Substitutions in a nanobody against the J domain of DnaJ

The starting design was a 121-residue nanobody that the modelling could not place with any certainty on its target, the J domain of the chaperone DnaJ from Orientia tsutsugamushi. All structures and outcomes here were determined by computation and not by experiment.

Target: DYYQVLGVSRTASQEEIKRAYRKLVLKYHPDHNPGDKNAEQKIKNINEAYDILKDEKKRSAYDQLG

Starting nanobody: EVQLVESGGGLVQAGGFLRLSCELRGSFSSYGVMAWFRQAPGKEREFVAGMNYGTHYAEFVKGRFTISRDNAKSTVYLQMSSLKPEDTAIYFCARILSPYMEGPEEFAGYWGRGTQVTVSS

Modelled complex:
Amino acid sequence: DYYQVLGVSRTASQEEIKRAYRKLVLKYHPDHNPGDKNAEQKIKNINEAYDILKDEKKRSAYDQLG
Amino acid sequence: EVQLVESGGGLVQAGGFLRLSCELRGSFSSYGVMAWFRQAPGKEREFVAGMNYGTHYAEFVKGRFTISRDNAKSTVYLQMSSLKPEDTAIYFCARILSPYMEGPEEFAGYWGRGTQVTVSS
């Protein structure tokens, strides 16, 4: 669940989604976590979620699929 | 820790050219997203140019500046031409921690100290 990955409500605004993403990317970025496989996996998941939820069209399609 | 060192600023007449350099130093895993910003006295810092897989420019650039990089030297450049007095500012290099270029200042994790560009009439 992409909303759970970012730690935001399903009704979150685009600004809330961006803020949550920013917090997570700053925490798990490889510049701050060299060689950390857990951080590497988290950043991949976080980027995947944000790619869908940041785009209103992709977000709407994602929400319809349930 | 990533360190960014800008150079190449200076005084130049309107219509002139400058090439700014931003060298990445320290321990980092790979080349990331890089961007240039500028700040004129009394104004807010604004995006100038950025580079992820492609190049991106603020509207005011209008083809006058070119961002590029040399991976062998770990350096990012901003080639500036047709300079105008309104381009006078401190120019900052930033490493952006997101792969996306929308709102890049919010994702800047590292900043250089800046290099002064002064364009006289």
């Amino acid at each position: 669940d992409y909303y759970q990955v970012l730690g935001v409500s399903r009704t979150a605004s685009q600004e809330e989604i961006k803020r949550a993403y920013r917090k997570l990317v700053l925490k798990y970025h490889p510049d701050h976590n060299p060689g950390d496989k857990n951080a590497e996996q988290k950043i991949k998941n976080i980027n995947e979620a944000y790619d869908i939820l940041k785009d209103e069209k992709k977000r709407s399609a994602y929400d319809q699929l349930g | 820790e990533v360190q960014l060192v800008e150079s190449g600023g200076g005084l130049v007449q309107a219509g002139g050219f400058l090439r700014l350099s931003c060298e990445l130093r320290g321990s980092f895993s790979s080349y990331g997203v890089m961007a240039w910003f500028r700040q004129a006295p009394g104004k807010e810092r604004e995006f100038v140019a950025g580079m992820n897989y492609g190049t991106h420019y603020a509207e005011f650039v209008k083809g006058r500046f070119t961002i590029s990089r040399d991976n062998a030297k770990s350096t990012v450049y901003l080639q500036m031409s047709s300079l105008k007095p309104e381009d006078t500012a401190i120019y900052f290099c930033a490493r952006i921690l997101s792969p996306y270029m929308e709102g890049p200042e919010e994702f800047a994790g590292y900043w250089g100290r800046g290099t002064q560009v002064t364009v006289s009439s």

Residues are numbered sequentially along each chain, without an antibody numbering scheme. Each variant was made from, and compared with, the best design up to that point, called the baseline.

The first variant was Y100R, in the nanobody's CDR3, where the contacts of Tyr100 were unknown for want of a reliable pose. The computed result was weaker binding. The arginine variant could not be placed either, so no contact explained the loss.

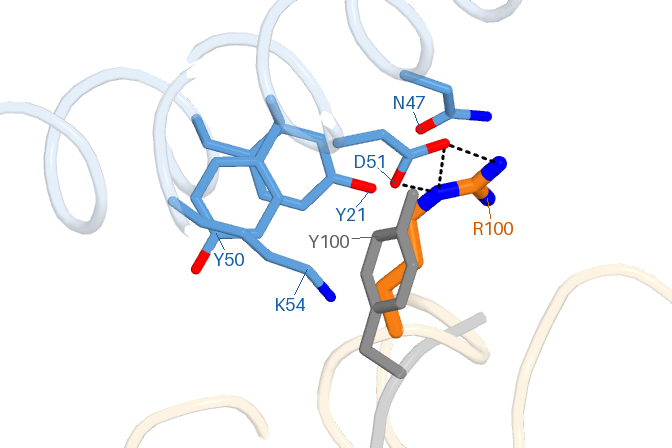
Y100R, with the old side chain in gray, the new one in orange and the target's Tyr21, Asn47, Tyr50, Asp51 and Lys54 in blue. Only one of the repeated predictions is pictured each time, with dashes for its possible hydrogen bonds; the text goes by what most predictions agree on, which may be fewer bonds.

Y100F removed only the hydroxyl from the same tyrosine. Predicted binding went up. The nanobody now took a defined pose, with Phe100 against the target's helical residues Tyr21, Asn47, Tyr50, Asp51 and Lys54. This patch seemed to suit an aromatic ring without a polar tip, and the variant became the baseline.

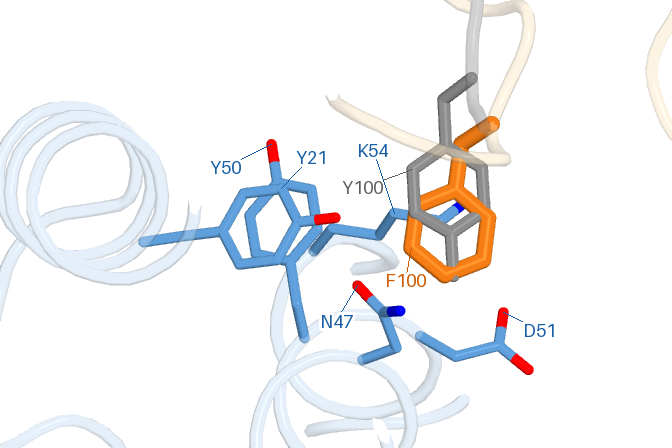
Y100F beside the target's Tyr21, Asn47, Tyr50, Asp51 and Lys54.

F100T+Y110N replaced that ring together with CDR3's Tyr110, which lay against the target's His32 and hydrogen-bonded to it. Predicted affinity stood far below the baseline's. The pose became uncertain. Two aromatic contacts had been given up for small polar side chains, and their shares of the loss could not be separated.

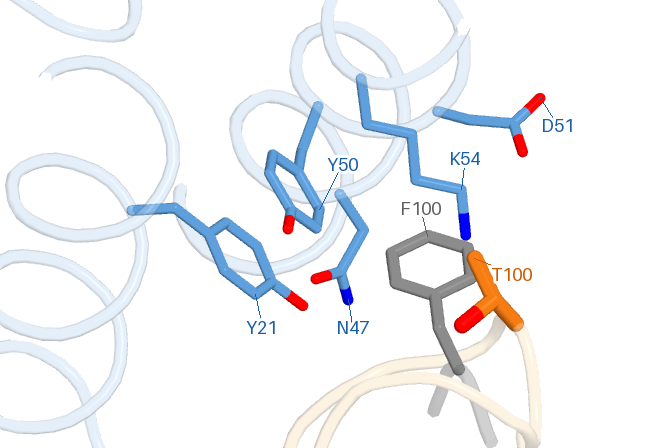
F100T, from the paired variant, near the target's Tyr21, Asn47, Tyr50, Asp51 and Lys54.

R95Y changed a CDR3 arginine that formed a salt bridge with the target's Asp31. This variant underperformed the baseline in modelled binding. Tyr95 found no lasting contact, and the nanobody shifted. Its Ser29, Leu97 and Pro99 lost their contacts with the target's Asp31, Leu26 and Asn47 respectively, while its Ser29 reached Lys44 and its Tyr31 reached Asn47 and Glu48. The salt bridge had probably helped to fix the orientation.

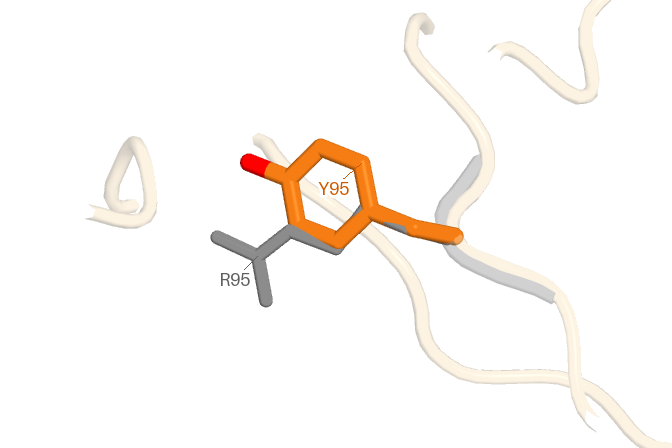
R95Y, with the old binder laid onto the new pose and no target residue close enough to draw.

F28Y added a hydroxyl to a CDR1 phenylalanine that only grazed the target's Asp31. Bearing this substitution, the nanobody was predicted to bind with about the same strength. Tyr28 made the same glancing contact, apparently too peripheral to matter, and Phe28 stayed.

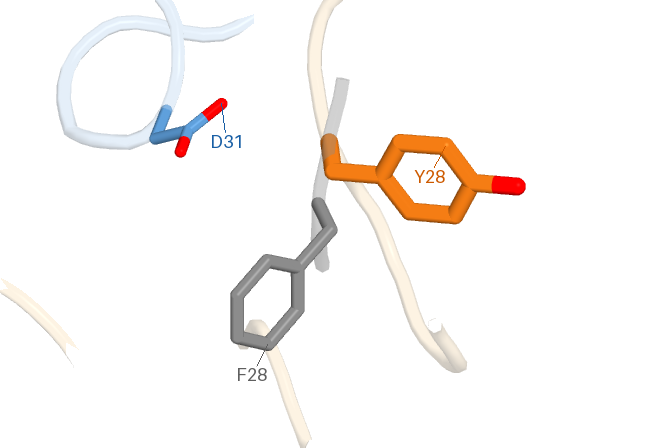
F28Y next to the target's Asp31.

S98N altered a CDR3 serine that sat against the target's Tyr21 and hydrogen-bonded to it. The calculation gave weaker binding. Asn98 kept both interactions, so the contacts did not account for the difference, though the larger amide may have fitted less comfortably.

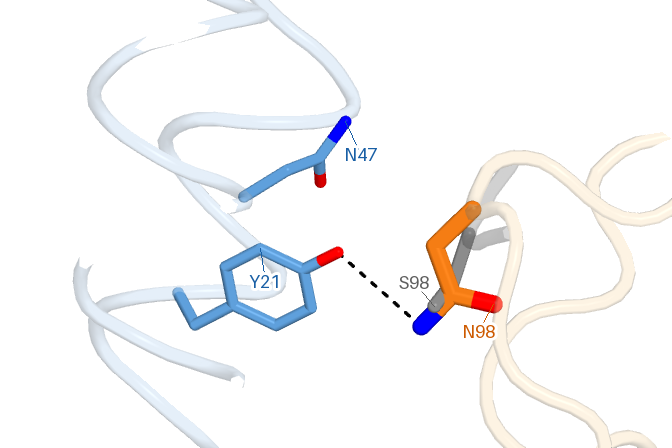
S98N with the target's Tyr21 and Asn47.

S29N changed a CDR1 serine whose backbone hydrogen-bonded to the target's Asp31. Predicted binding stayed about where it was. Asn29 had no persistent contact, while the nanobody's Arg95 settled against Asp31. The hydrogen bond was either worth little or compensated for, and the baseline kept its serine.

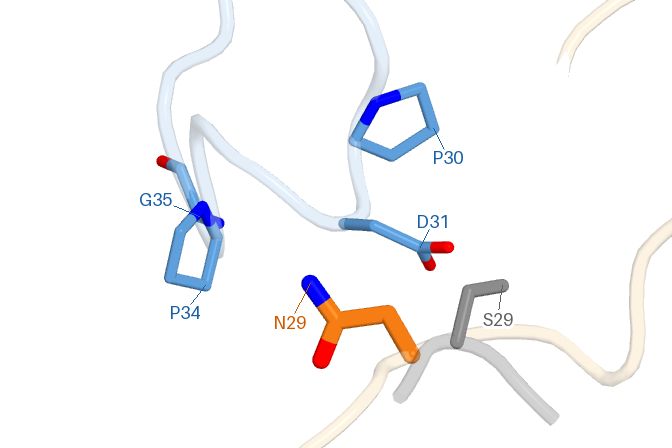
S29N near the target's Pro30, Asp31, Pro34 and Gly35.

L97Y replaced a CDR3 leucine that rested on the target's Leu26 and His29. Computed affinity rose above the baseline's. Tyr97 kept those partners, extended to Val25, Asp31 and His32, and hydrogen-bonded to Asp31. Tyrosine plausibly suited this junction of helix and loop because it could both cover nonpolar surface and engage polar groups. The substitution was carried forward.

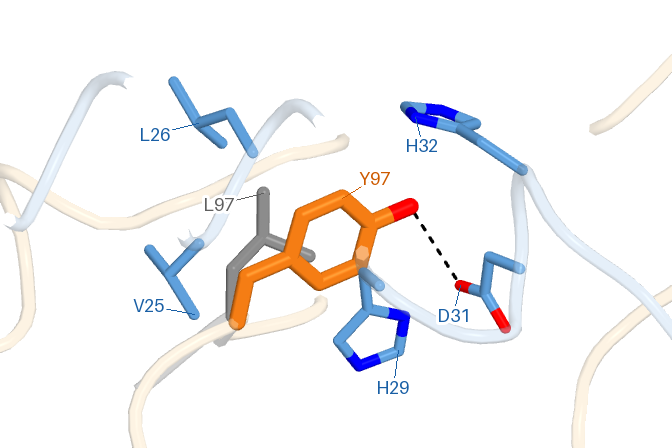
L97Y among the target's Val25, Leu26, His29, Asp31 and His32.

F100L put a branched aliphatic side chain in place of the ring lying on the target's Tyr21, Asn47, Tyr50, Asp51 and Lys54. In the prediction, this variant fell far short of the baseline. It had no dependable pose, which suggested that hydrophobicity alone could not replace a broad, flat ring.

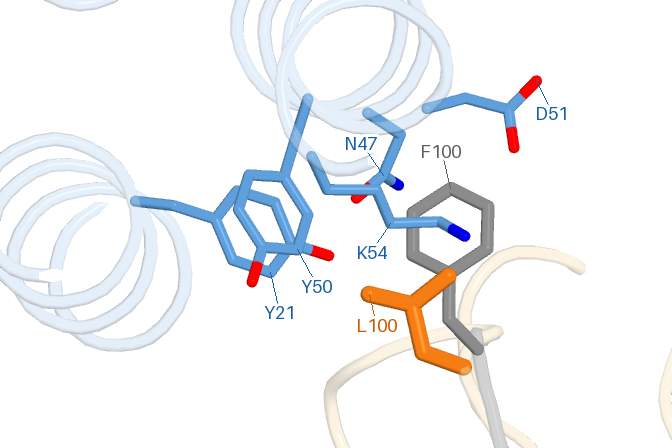
F100L by the target's Tyr21, Asn47, Tyr50, Asp51 and Lys54.

S29P returned to the CDR1 serine, which now touched the target's Pro30 as well as making its backbone hydrogen bond to Asp31. With this substitution, the nanobody was expected to bind more strongly. Pro29 lay against both residues without the hydrogen bond, and the nanobody's Arg95 gained close contact with Asp31. Proline may have steadied CDR1 in a useful shape, and it joined the baseline.

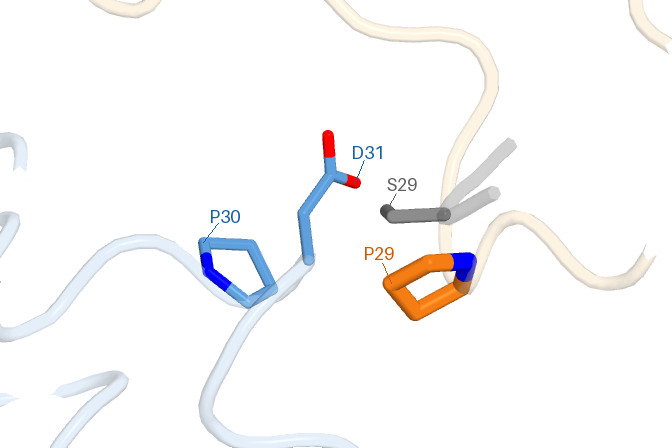
S29P against the target's Pro30 and Asp31.

P29K exchanged that proline, resting on the target's Pro30 and Asp31, for a long, flexible, charged residue. The computed outcome was essentially unaltered binding. Lys29 held no regular contact, so neither proline's contacts nor its rigidity seemed essential, and its advantage over serine remained unexplained. Pro29 was retained.

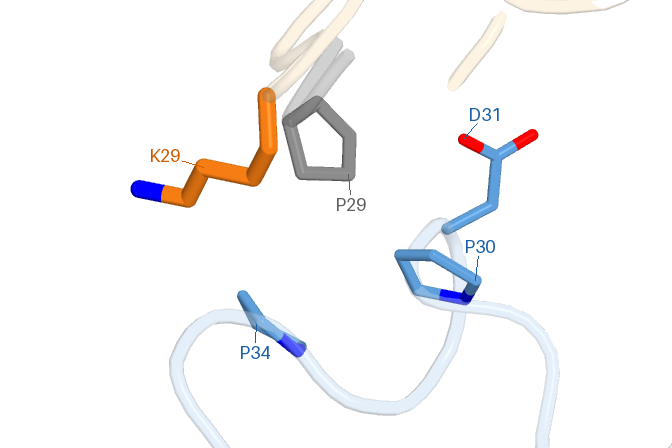
P29K near the target's Pro30, Asp31 and Pro34.

Y97L+Y110H changed two CDR3 tyrosines. Tyr97 spanned the target's Val25, Leu26, His29, Asp31 and His32, by now hydrogen-bonding to the last two, and Tyr110 leaned on Asp31. Modelled binding went down. Leu97 kept most of the packing but lost His32 and the hydrogen bonds, while His110 only brushed Asp31 and His32. This agreed with the earlier preference for tyrosine at 97, although either substitution could have contributed.

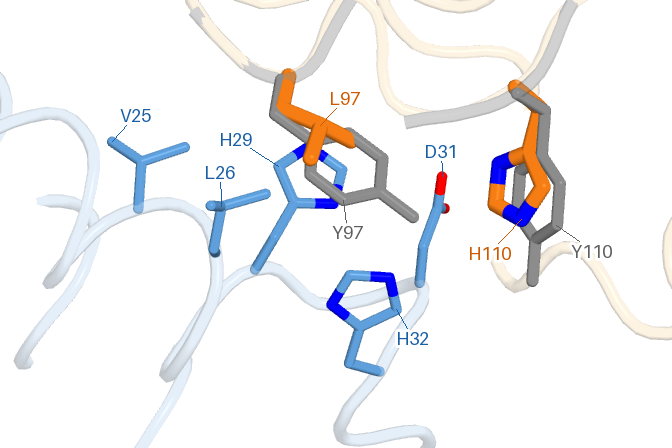
Y97L+Y110H with the target's Val25, Leu26, His29, Asp31 and His32.

F100M offered a flexible, sulfur-containing side chain to the target patch around Tyr21 and Tyr50 that Phe100 occupied. Predicted affinity ended up far below the baseline's. As with leucine, the nanobody could no longer be placed reliably, again pointing to the shape of the ring.

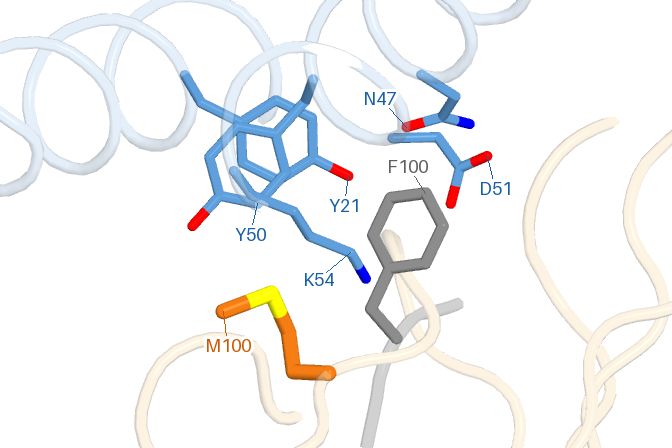
F100M near the target's Tyr21, Asn47, Tyr50, Asp51 and Lys54.

F100Y restored the original hydroxyl to the ring on that same patch. The variant underperformed the baseline by a wide margin in computed binding. It did keep a defined pose, with Tyr100 on the target's Tyr21, Tyr50, Asp51 and Lys54, but packing against Asn47 gave way to a hydrogen bond with that residue's backbone. The new bond probably did not repay the cost of stripping water from the hydroxyl and fitting it in.

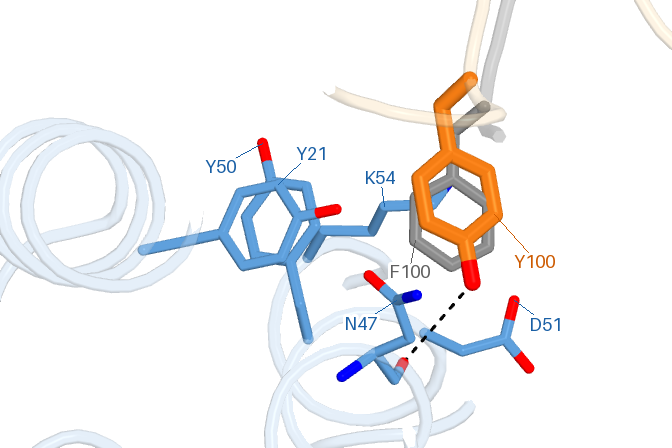
F100Y against the target's Tyr21, Asn47, Tyr50, Asp51 and Lys54.

P29H+R95V replaced the CDR1 proline on the target's Pro30 and Asp31, along with the CDR3 arginine that lay against Asp31 and formed a salt bridge with it. Bearing both substitutions, the nanobody was predicted to bind much less strongly. Its position on the target became unclear. The missing arginine was the likelier cause, given R95Y and the tolerance of position 29, but the pair did not isolate it.

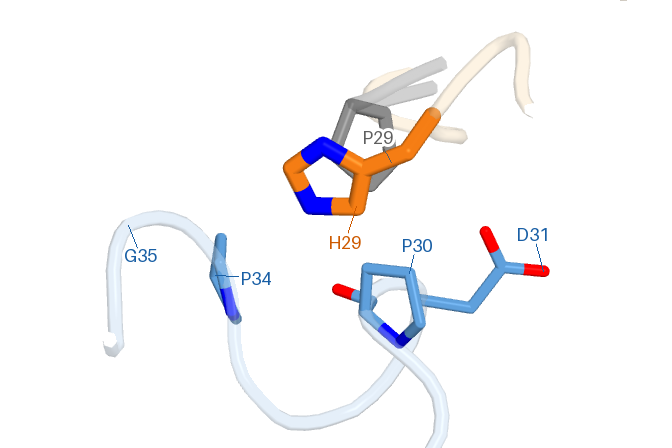
P29H, with the variant laid onto the earlier design's pose, near the target's Pro30, Asp31, Pro34 and Gly35.

I96F enlarged a CDR3 isoleucine that made only marginal contact with the target's His29. The calculation returned much weaker binding. No trustworthy pose remained, a result that so light a contact could not explain. Ile96 may instead have supported the conformation of CDR3.

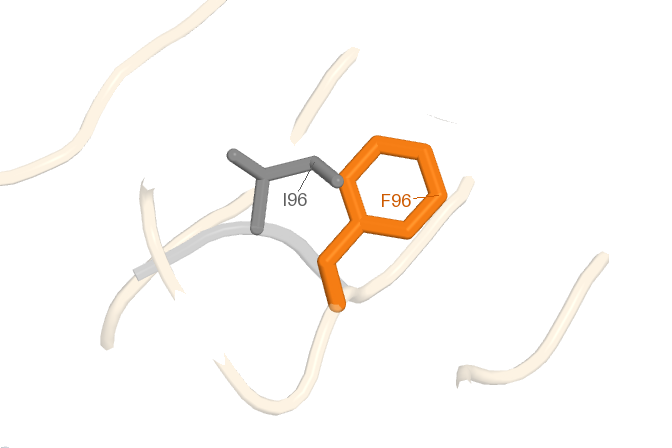
I96F, with no target residue near enough to be drawn.

G103D+P104A changed two CDR3 residues, neither of which had a stable contact with the target. Predicted binding went up. Asp103 lay against the target's Lys18 and formed a salt bridge with it, while Ala104 stayed out of contact. The charge pairing was an attractive explanation, but removing a glycine and a proline could also have reshaped the loop. Both substitutions entered the baseline.

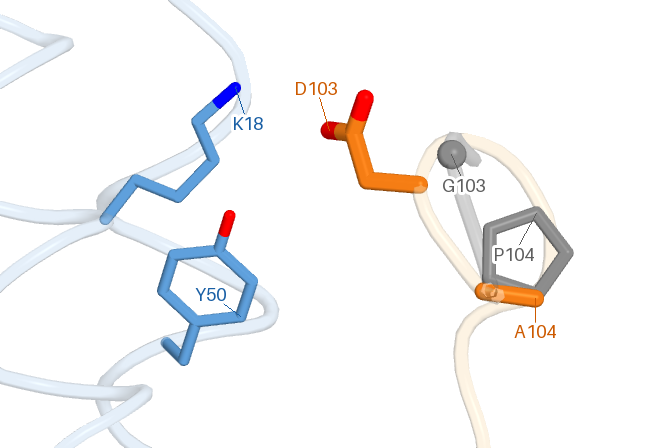
G103D+P104A with the target's Lys18 and Tyr50.

Y97D put a short acidic side chain in place of the tyrosine that covered the target's Val25, Leu26, His29, Asp31 and His32 and hydrogen-bonded to the last two. Computed affinity stood far below the baseline's. Asp97 still touched Val25, His29 and His32 and hydrogen-bonded to both histidines, but it lost Leu26 and brought a negative charge close to Asp31. Elsewhere, the nanobody's Glu106 lost a backbone hydrogen bond to Arg22 and its Phe107 left Tyr50, although its Tyr110 gained contact with His32 and a hydrogen bond to the Asp31 backbone. Repulsion and reduced coverage probably outweighed those gains.

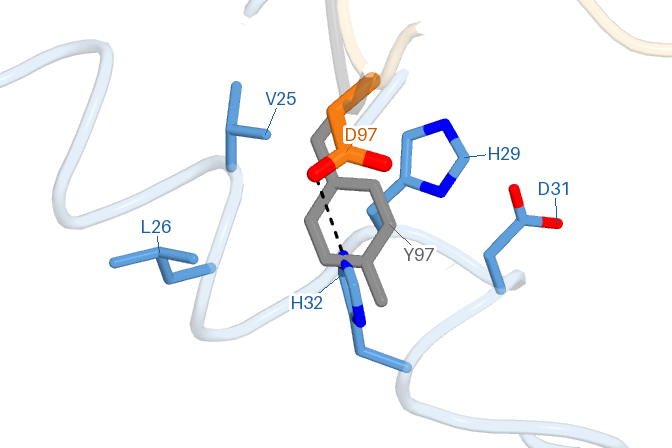
Y97D among the target's Val25, Leu26, His29, Asp31 and His32.

S98D+F107L altered the serine hydrogen-bonded to the target's Tyr21 and a CDR3 phenylalanine that lay across the target's Lys18, Tyr21, Arg22 and Tyr50. This variant trailed far behind the baseline in predicted binding. It could not be positioned with confidence. A charge in a close contact and the loss of a broad ring were both plausible causes.

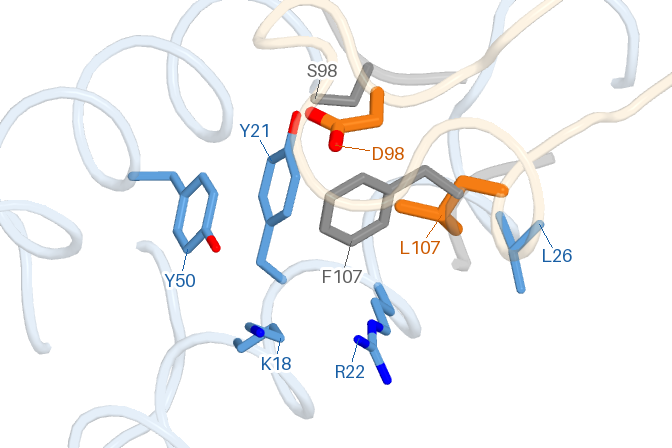
S98D+F107L near the target's Lys18, Tyr21, Arg22, Leu26 and Tyr50.

The best design overall therefore carried S29P+L97Y+Y100F+G103D+P104A. It had a confidently modelled interface and was predicted to bind far better than the starting nanobody.

Final nanobody: EVQLVESGGGLVQAGGFLRLSCELRGSFPSYGVMAWFRQAPGKEREFVAGMNYGTHYAEFVKGRFTISRDNAKSTVYLQMSSLKPEDTAIYFCARIYSPFMEDAEEFAGYWGRGTQVTVSS

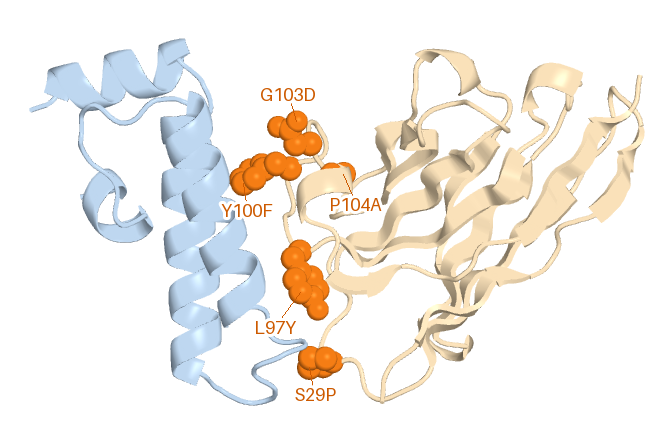
The whole final complex, with the target in pale blue, the binder in pale orange and the side chains that differ from the start as orange spheres.

The predictions favored an interface carried mainly by CDR3, reaching from the target's helices to its loop at His29 to His32. The clearest preference was for phenylalanine at binder position 100, on the target's Tyr21 and Tyr50 patch, where tyrosine, leucine, methionine and arginine all did worse. Position 97 favored tyrosine, which combined packing on the target's Val25 and Leu26 with hydrogen bonds to Asp31 and His32. Position 98 preferred a small serine against the target's Tyr21. The binder's Phe107 and Tyr110 added aromatic contacts, though neither was tested alone.

Around these rings, the models favored complementary charges: the binder's Arg95 for the target's Asp31, and Asp103, introduced together with Ala104, for Lys18. The binder's Glu106 also paired with Lys18 and its Glu102 with Lys54, but neither was varied. CDR1 was more forgiving, with phenylalanine or tyrosine at 28 and proline or lysine at 29 doing about equally well. The predictions argued against an acid at 97 beside the target's Asp31, removal of Arg95, a bulky ring at 96, and giving up the plain phenyl ring at 100, even in exchange for a hydrogen bond.